# Shaping a minibinder for a microsporidian FYR N-terminal domain-containing protein

The target is an FYR N-terminal domain-containing protein from Microsporidia, possibly a single domain of it.

Target sequence: MEEEDELARRFMNAYNKRVELYRQRRMLEDAIDTKLSDQRTLREAIDMSRGMSGREKSKQPDHGTMFGTGIYRLSLVDMGKLPTENLDMLHTETAIYPVGYTCRKKYKRHDTYKKKAKDRILYICSVDPQKGPVITADDGRKWFGPNMWEDFVNSVGGVAEYKSTEEFFGFGNPALARRVESLGDLSTFKKYVPLSKRS

The site follows a helix bearing nonpolar, aromatic and charged side chains, and extends onto neighboring loops and strands. The binder is a helical, 80-residue minibinder.

Starting binder sequence: SEEEEFYKLARDLAKYGSTASLRRIGRRSLKNAKKQDKLIAKIAEVRSSASGSEKELEKLEAELLDLSDEAMKEFKEALR

Folding the sequences together gives this model.
């Protein structure tokens, strides 16, 4: 009886660790992709300054810039502006939620009894000045408030790809996080640790 | 080593799980993990390929994570 509980517990822990290691690998891969894109941009600038090339440019993103790869890919609609009020609700040690921030991404359906890969739907992640972060499904269902992450996780039947609302909003992606940091002066966000001090 | 530990525990669960449901989960987890490993290899191939598409990467990765979610759901149901 107690041995059976221990074996099942050890298996579950090993499975969860396997899942977490994959998530960490993907975050690292997206960070590497960001640095490679930065290097390509610098090389192109050097080439132009030397007058050596009028060659075709790399693909330019349209308005509504894309971030992340694979299942982490999201479309940025609006960066918003740094909040000036409600700061406790609108930032953490690892993220700042710009008011008016809006992005679009696909994720699992919130009607959890259907578990098919093809049933990914569109979600809108937005930041309201009074409600804070809001997740909205394509049928209009919304999650916000102090328990929003737990409620969302339960609605979709579990989430392994993201640890928190801030990760789901894309603020774990270094390129997007840099965009947030560039919106202005960060000194009013007392809890926040800038990216440069975390890596 | 972490992968070796996972596979060892899955085999142990398949053999020594206390209920038929848990033993079945051990067996299914071994099959599921092999499918995941194949998808991980394919995803890596697509990521390193000059011809790889973002849409193909998204599709394969969604498939991988759906396999992982399916395995976890089955395990949770077996514990009820």
């Amino acid at each position: 009886m107690e041995e059976e509980d221990e074996l099942a517990r050890r298996f579950m822990n090993a499975y969860n660790k396997r899942v977490e290691l994959y998530r960490q690998r993907r975050m690292l891969e997206d960070a590497i992709d960001t640095k490679l894109s930065d290097q390509r941009t610098l090389r192109e600038a050097i080439d132009m300054s030397r007058g050596m090339s009028g060659r075709e440019k790399s693909k330019q993103p349209d308005h509504g810039t894309m971030f992340g790869t694979g299942i982490y890919r999201l479309s940025l609609v609006d960066m918003g502006k740094l909040p000036t009020e409600n700061l406790d609700m609108l930032h953490t040690e690892t993220a700042i939620y710009p008011v008016g921030y809006t992005c679009r991404k696909k994720y699992k359906r919130h009607d959890t009894y259907k578990k098919k890969a093809k049933d990914r739907i569109l979600y809108i992640c937005s930041v309201d000045p009074q409600k804070g972060p809001v997740i909205t499904a394509d049928d209009g269902r919304k999650w916000f408030g102090p328990n929003m992450w737990e409620d969302f996780v339960n609605s979709v039947g579990g989430v392994a790809e993201y640890k928190s609302t801030e990760e789901f909003f894309g603020f774990g992606n270094p390129a997007l996080a840099r965009r947030v940091e560039s919106l202005g002066d960060l000194s009013t966000f007392k809890k926040y640790v800038p990216l440069s001090k975390r890596s | 080593s972490e992968e070796e530990e996972f596979y060892k525990l899955a085999r142990d669960l398949a053999k020594y799980g206390s209920t038929a449901s848990l033993r079945r989960i051990g067996r299914r987890s071994l099959k599921n993990a092999k499918k995941q490993d194949k998808l991980i290899a394919k995803i890596a191939e697509v990521r390193s390929s000059a011809s790889g598409s973002e849409k193909e990467l998204e599709k394969l990765e969604a498939e991988l994570l759906d396999l992982s979610d399916e395995a976890m759901k089955e395990f949770k149901e077996a514990l009820r």

Structures and outcomes alike are computed, with effects judged by comparing modelled interfaces rather than by measurement. Each candidate makes replacements in the baseline, the best binder so far.

## Candidate 1

Binder Leu9 rests against target Arg10 and Phe11, while binder Gln36 grazes target Tyr15 and Arg18. Assume L9Y and Q36H are introduced. Is binding predicted to drop?

Prediction: Yes, it is predicted to drop sharply. Tyr9 keeps the same neighbors, and His36 hydrogen-bonds to target Arg18. These contacts do not explain the loss.

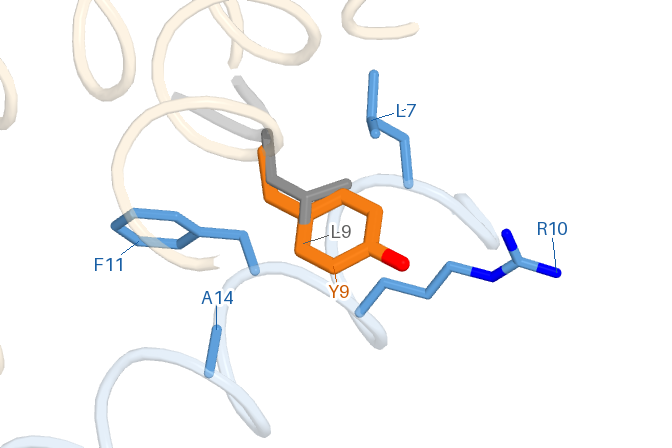
L9Y beside target Arg10 and Phe11, with the old side chain gray, the new one orange and target residues blue. Here and below, any dashes link polar atoms that lie close in one sampled model; the text goes by what most predictions agree on, which may be fewer bonds.

## Candidate 2

Binder Glu61 forms a salt bridge with target Arg26 and hydrogen-bonds to Tyr22 and the Ile71 backbone. Binder Ser68 hydrogen-bonds to target Tyr15. Suppose E61W and S68W are introduced. What happens to binding?

Prediction: It probably weakens greatly. The binder cannot be placed reliably. Tryptophan lacks glutamate's charge and is far larger than serine, so lost polar bonds and crowding are both plausible causes.

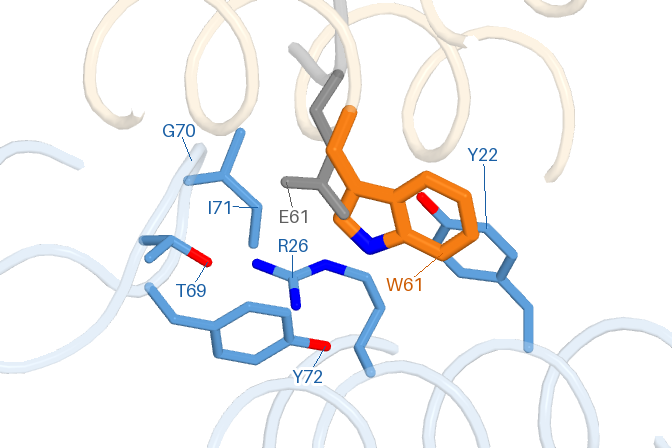
E61W laid onto the baseline pose, near target Tyr22, Arg26 and Ile71.

## Candidate 3

Binder Glu54 pairs with target Arg73, touches Thr69 and hydrogen-bonds to the Gly70 backbone. Binder Asp66 pairs with target Arg120. Do E54V and D66F reduce binding?

Prediction: Yes, they greatly reduce modelled binding. Val54 still touches target Arg73, and Phe66 meets target Ala117 and Lys118. Nonpolar contact seems a poor substitute for salt bridges on this basic surface.

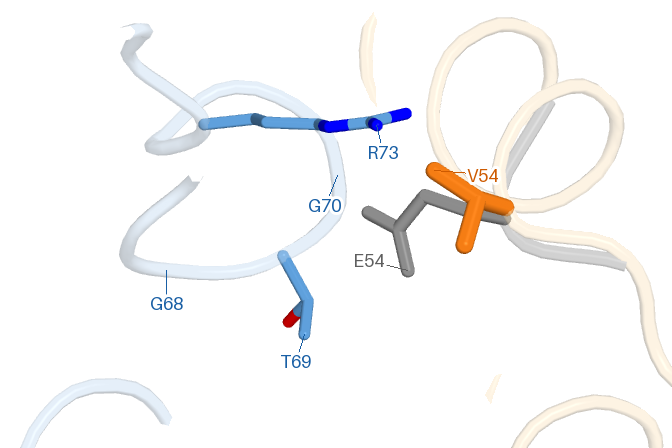
E54V beside target Thr69, Gly70 and Arg73.

## Candidate 4

Binder Ser18, in a loop, hydrogen-bonds to target Glu4. Binder Phe75, in the third helix, lies against target Ala8, Phe11 and Met12. What's the likely effect of S18P with F75K?

Prediction: Likely a large loss in binding. No dependable arrangement emerges. Proline removes a hydroxyl and constrains the loop, while lysine brings charge to a nonpolar patch; either could contribute.

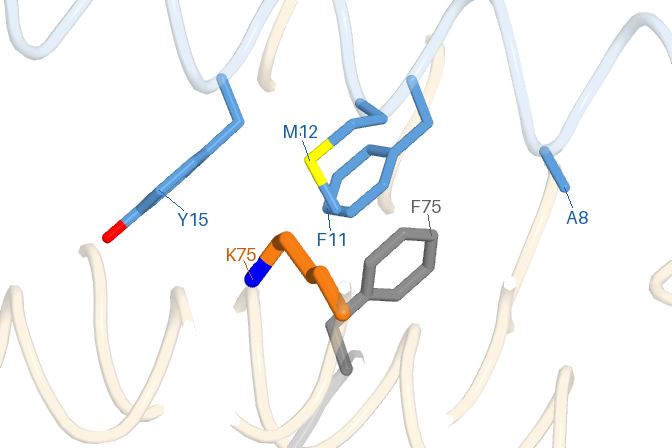
F75K beside target Ala8, Phe11 and Met12.

## Candidate 5

In the first helix, binder Phe6 touches target Phe11, Ala14, Tyr15 and Arg18, and binder Leu9 touches target Arg10 and Phe11. Would F6L and L9Y leave the design binding any differently from the baseline?

Prediction: Yes, it is expected to bind far more weakly. Its placement is too uncertain to read contacts. Both candidates containing L9Y fare badly, which casts suspicion on that tyrosine without isolating it.

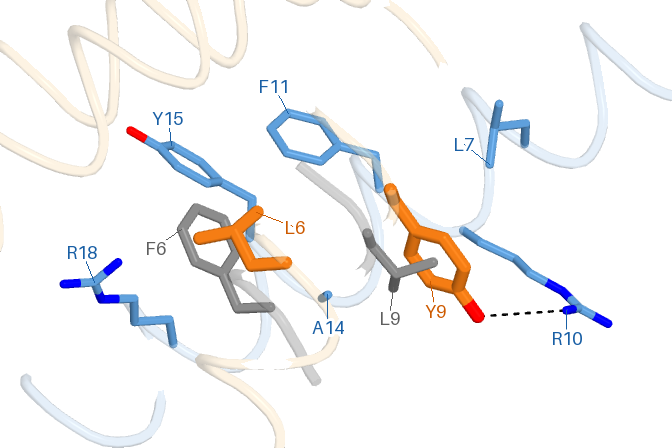
F6L and L9Y near target Arg10, Phe11, Tyr15 and Arg18.

## Candidate 6

Binder Gln36 only brushes target Tyr15 and Arg18, whereas binder Met72 nestles against target Met12 and Tyr15. Do Q36N and M72A impair binding?

Prediction: Yes, computed binding is severely impaired. The complex has no trustworthy geometry. Alanine may leave a gap where methionine covers nonpolar surface, though the shorter amide at binder position 36 could also matter.

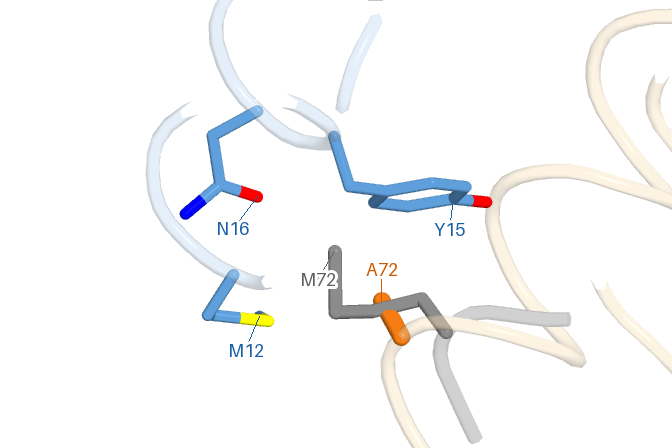
M72A beside target Met12, Tyr15 and Asn16.

## Candidate 7

In the second helix, binder Ile25 just reaches target Phe11, and binder Gln36 skims target Tyr15 and Arg18. Assume I25M and Q36K are introduced. Is binding predicted to drop?

Prediction: Yes, a steep drop is predicted. Met25 settles against target Phe11, but Lys36 only grazes target Tyr15, and binder Ser68 loses its hydrogen bonding to that tyrosine. A positive charge near target Arg18 may be unwelcome.

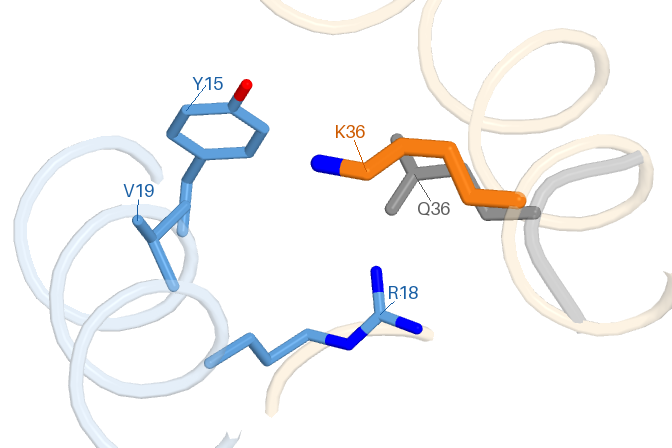
Q36K beside target Tyr15, Arg18 and Val19.

## Candidate 8

Binder Glu61 makes polar bonds to target Tyr22, Arg26 and Ile71, while binder Phe75 covers target Ala8, Phe11 and Met12. Suppose E61Y and F75W go into the binder. What happens to binding?

Prediction: It probably becomes much weaker. No reliable bound position is found. As in candidate 2, an aromatic ring replaces the glutamate, suggesting that its charge matters, although Trp75 could also be too bulky.

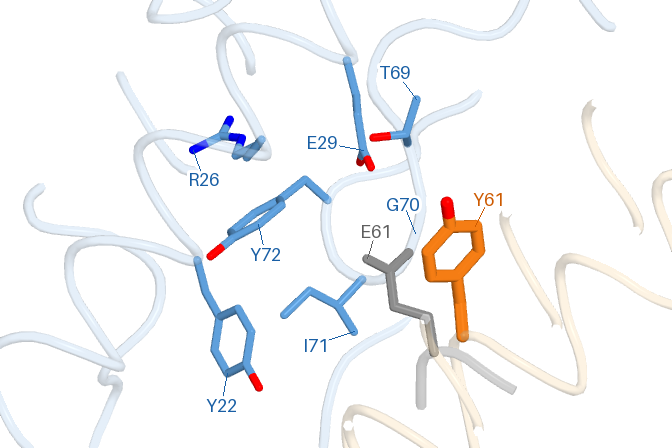
E61Y beside target Tyr22, Arg26 and Ile71.

## Candidate 9

In the third helix, binder Ala62 touches target Arg120, and binder Ser68 hydrogen-bonds to target Tyr15. Do A62L and S68R reduce binding?

Prediction: No, they increase modelled binding. Leu62 reaches target Ile71 and Ala117 as well as Arg120. Arg68 keeps a backbone hydrogen bond to target Tyr15 and lies along Val19 and Tyr22. Binder Arg47 also gains a salt bridge to target Asp30.

The longer side chains plausibly fill space that alanine and serine leave open, though their shares cannot be separated. Both replacements enter the baseline.

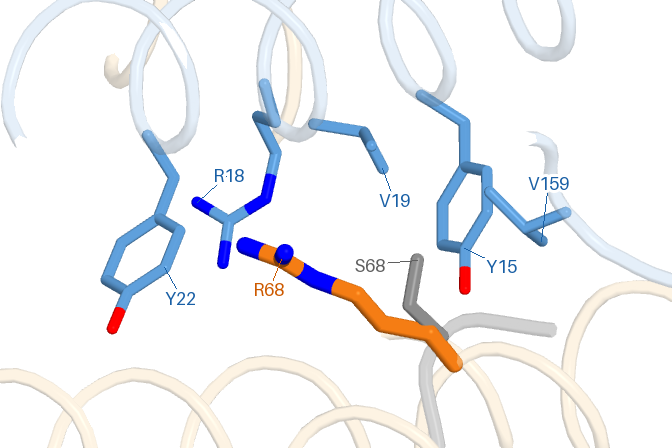
S68R beside target Tyr15, Val19 and Tyr22.

## Candidate 10

Binder Ile25 now has no lasting target contact. Binder Asp69 pairs with target Lys108 and hydrogen-bonds to the Val159 backbone. What's the likely effect of I25K with D69S?

Prediction: Likely a loss in binding. Lys25 finds no steady partner, and Ser69 scarcely reaches target Lys108. Losing aspartate's polar bonds is a reasonable explanation, but the lysine may have an indirect cost.

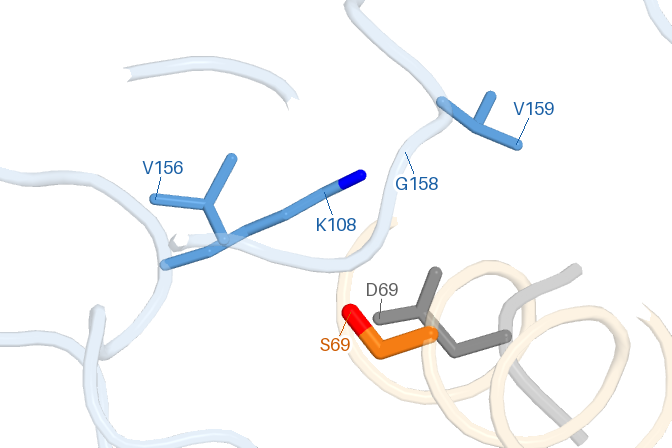
D69S beside target Lys108 and Val159.

## Candidate 11

Binder Glu54 engages target Thr69, Gly70 and Arg73, and binder Asp69 engages target Lys108 and Val159. Would E54R and D69S leave the design binding any differently from the baseline?

Prediction: Yes, it is expected to bind much more weakly. Arg54 puts positive charge beside target Arg73, and Ser69 again gives up aspartate's bonds. The loss exceeds that of candidate 10, which shares D69S, suggesting an added penalty for turning attraction into repulsion.

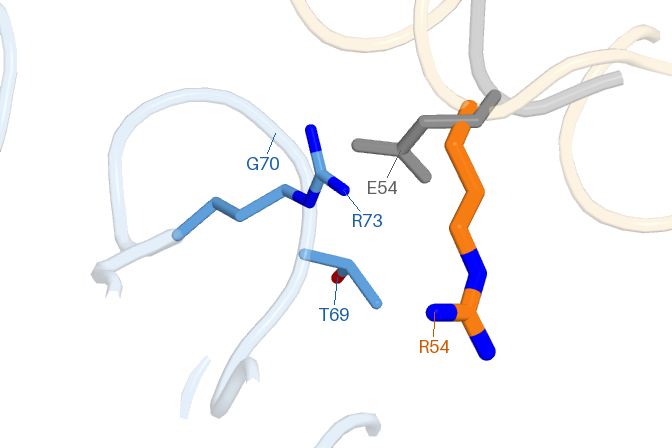
E54R beside target Thr69, Gly70 and Arg73.

## Candidate 12

Binder Leu13 contacts target Leu7 and Phe11, and binder Phe75 contacts target Ala8, Phe11 and Met12. Do L13V and F75K impair binding?

Prediction: Yes, computed binding is impaired. Val13 keeps the same partners, while Lys75 trades target Ala8 for Tyr15. Farther away, binder Asp69 loses its salt bridge to target Lys108. A shorter branch and a charged chain probably cover the nonpolar patch less well.

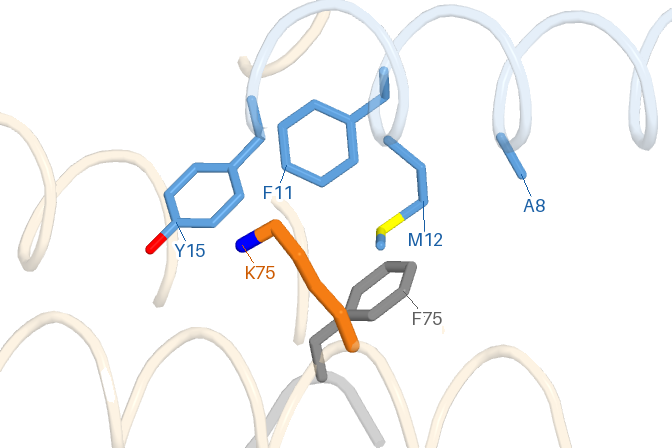
F75K among target Ala8, Phe11, Met12 and Tyr15.

## Candidate 13

Binder Leu9 lies on target Arg10 and Phe11, and binder Phe75 on target Ala8, Phe11 and Met12. Assume L9K and F75V are introduced. Is binding predicted to drop?

Prediction: Yes, it is predicted to drop. Lys9 touches target Arg10 and Ala14 but leaves Phe11, and Val75 no longer reaches target Ala8. Thinner hydrophobic coverage is again a likely cause.

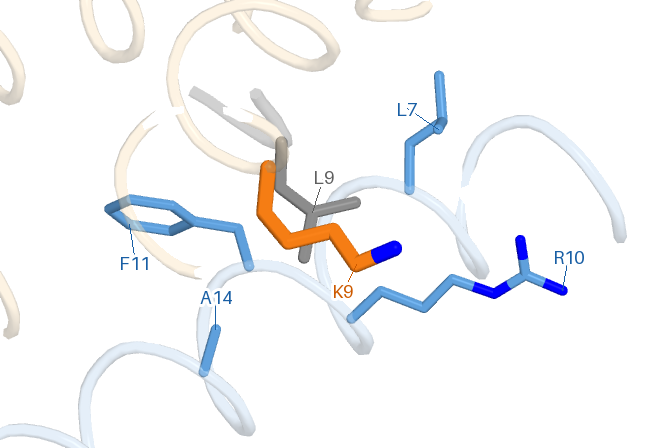
L9K beside target Arg10, Phe11 and Ala14.

## Candidate 14

Binder Phe6 sits against target Phe11, Ala14, Tyr15 and Arg18, and binder Gln36 lightly touches the last two. Suppose F6D and Q36E are introduced. What happens to binding?

Prediction: It likely improves. Asp6 keeps the ring's neighbors and adds a salt bridge to target Arg18. Glu36 pairs with the same arginine and hydrogen-bonds to target Tyr15.

Binder Asp37 loses its own bridge to that arginine, and binder Glu2 no longer rests against target Lys17 and Leu21. The new acids appear to outweigh these losses, although neither is tested alone. Both join A62L and S68R in the baseline.

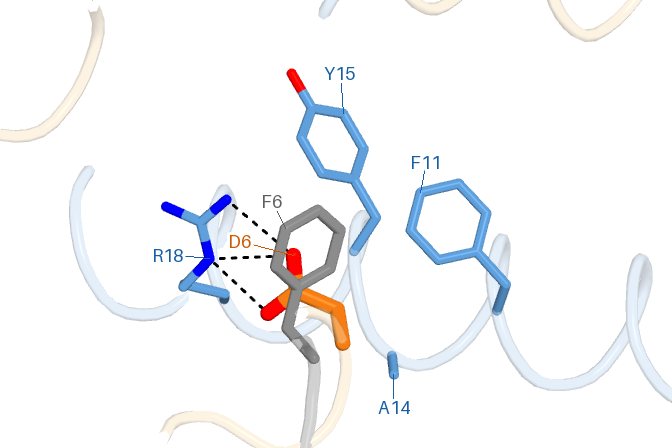
F6D beside target Phe11, Ala14, Tyr15 and Arg18.

## Candidate 15

Binder Leu9 still contacts target Arg10 and Phe11, while binder Glu70 has no consistent target partner. Do L9Q and E70Y reduce binding?

Prediction: Yes, they reduce modelled binding substantially. Gln9 retains those neighbors and adds target Ala14, Tyr70 stays unengaged, and binder Asp6 loses touch with target Phe11. A polar amide may suit that aromatic surface poorly, though the contacts hardly explain so large a loss.

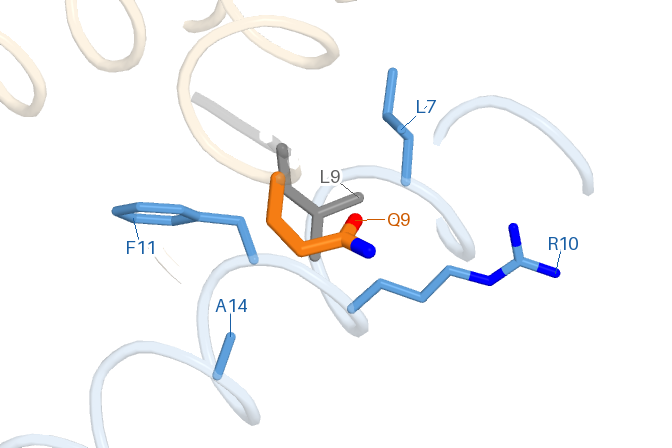
L9Q beside target Arg10, Phe11 and Ala14.

## Candidate 16

Binder Glu54 touches target Thr69 and Arg73 and hydrogen-bonds to the Gly70 backbone. Binder Arg68 rests on target Val19, near the like charge of target Arg18. What's the likely effect of E54P with R68F?

Prediction: Likely a large loss in binding. The binder's position becomes uncertain. Proline may distort the third helix while removing glutamate's hydrogen bond, and a rigid ring may not fit where flexible arginine does.

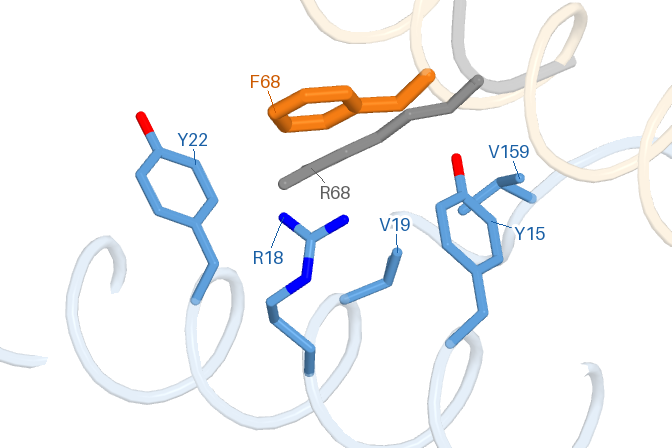
R68F laid onto the baseline pose, near target Arg18, Val19 and Tyr22.

## What does this target want from a binder?

The best design is candidate 14, carrying F6D, Q36E, A62L and S68R. Its predicted binding is far better than the starting binder's, and its interface is modelled with confidence.

Final binder sequence: SEEEEDYKLARDLAKYGSTASLRRIGRRSLKNAKKEDKLIAKIAEVRSSASGSEKELEKLELELLDLRDEAMKEFKEALR

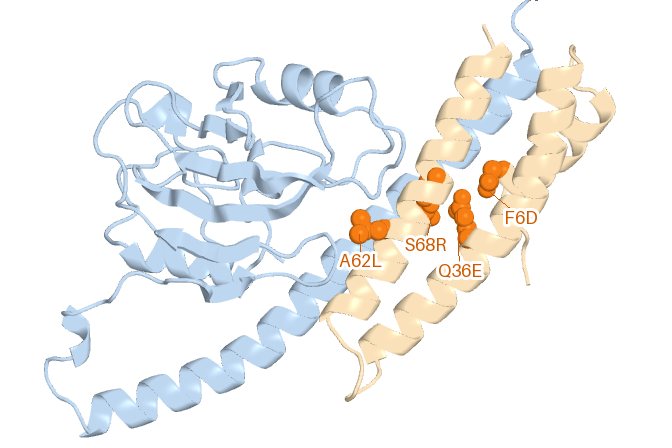
The final complex, with the target pale blue, the binder pale orange and side chains that differ from the start as orange spheres.

Over target Leu7, Ala8, Phe11 and Met12, the predictions favor hydrophobic cover from binder Leu9, Leu13, Met72 and Phe75. Around target Arg18, they favor acids at binder positions 6 and 36. They also favor longer side chains at binder positions 62 and 68, with leucine reaching target Ile71 and arginine reaching target Val19.

The third helix's interface acids appear worth keeping. Binder Glu61 pairs with target Arg26, while binder Glu54, Glu61, Asp66 and Asp69 hydrogen-bond to the target backbone at Gly70, Ile71, Ala117 and Val159, respectively.

Because the replacements come in pairs, advice on any single position remains an inference. The predictions weigh against removing those acids, placing lysine at binder position 36 or arginine at 54, and putting proline in the third helix. They also disfavor shrinking the hydrophobic side chains at binder positions 13, 72 and 75, or placing polar ones at 9 and 75.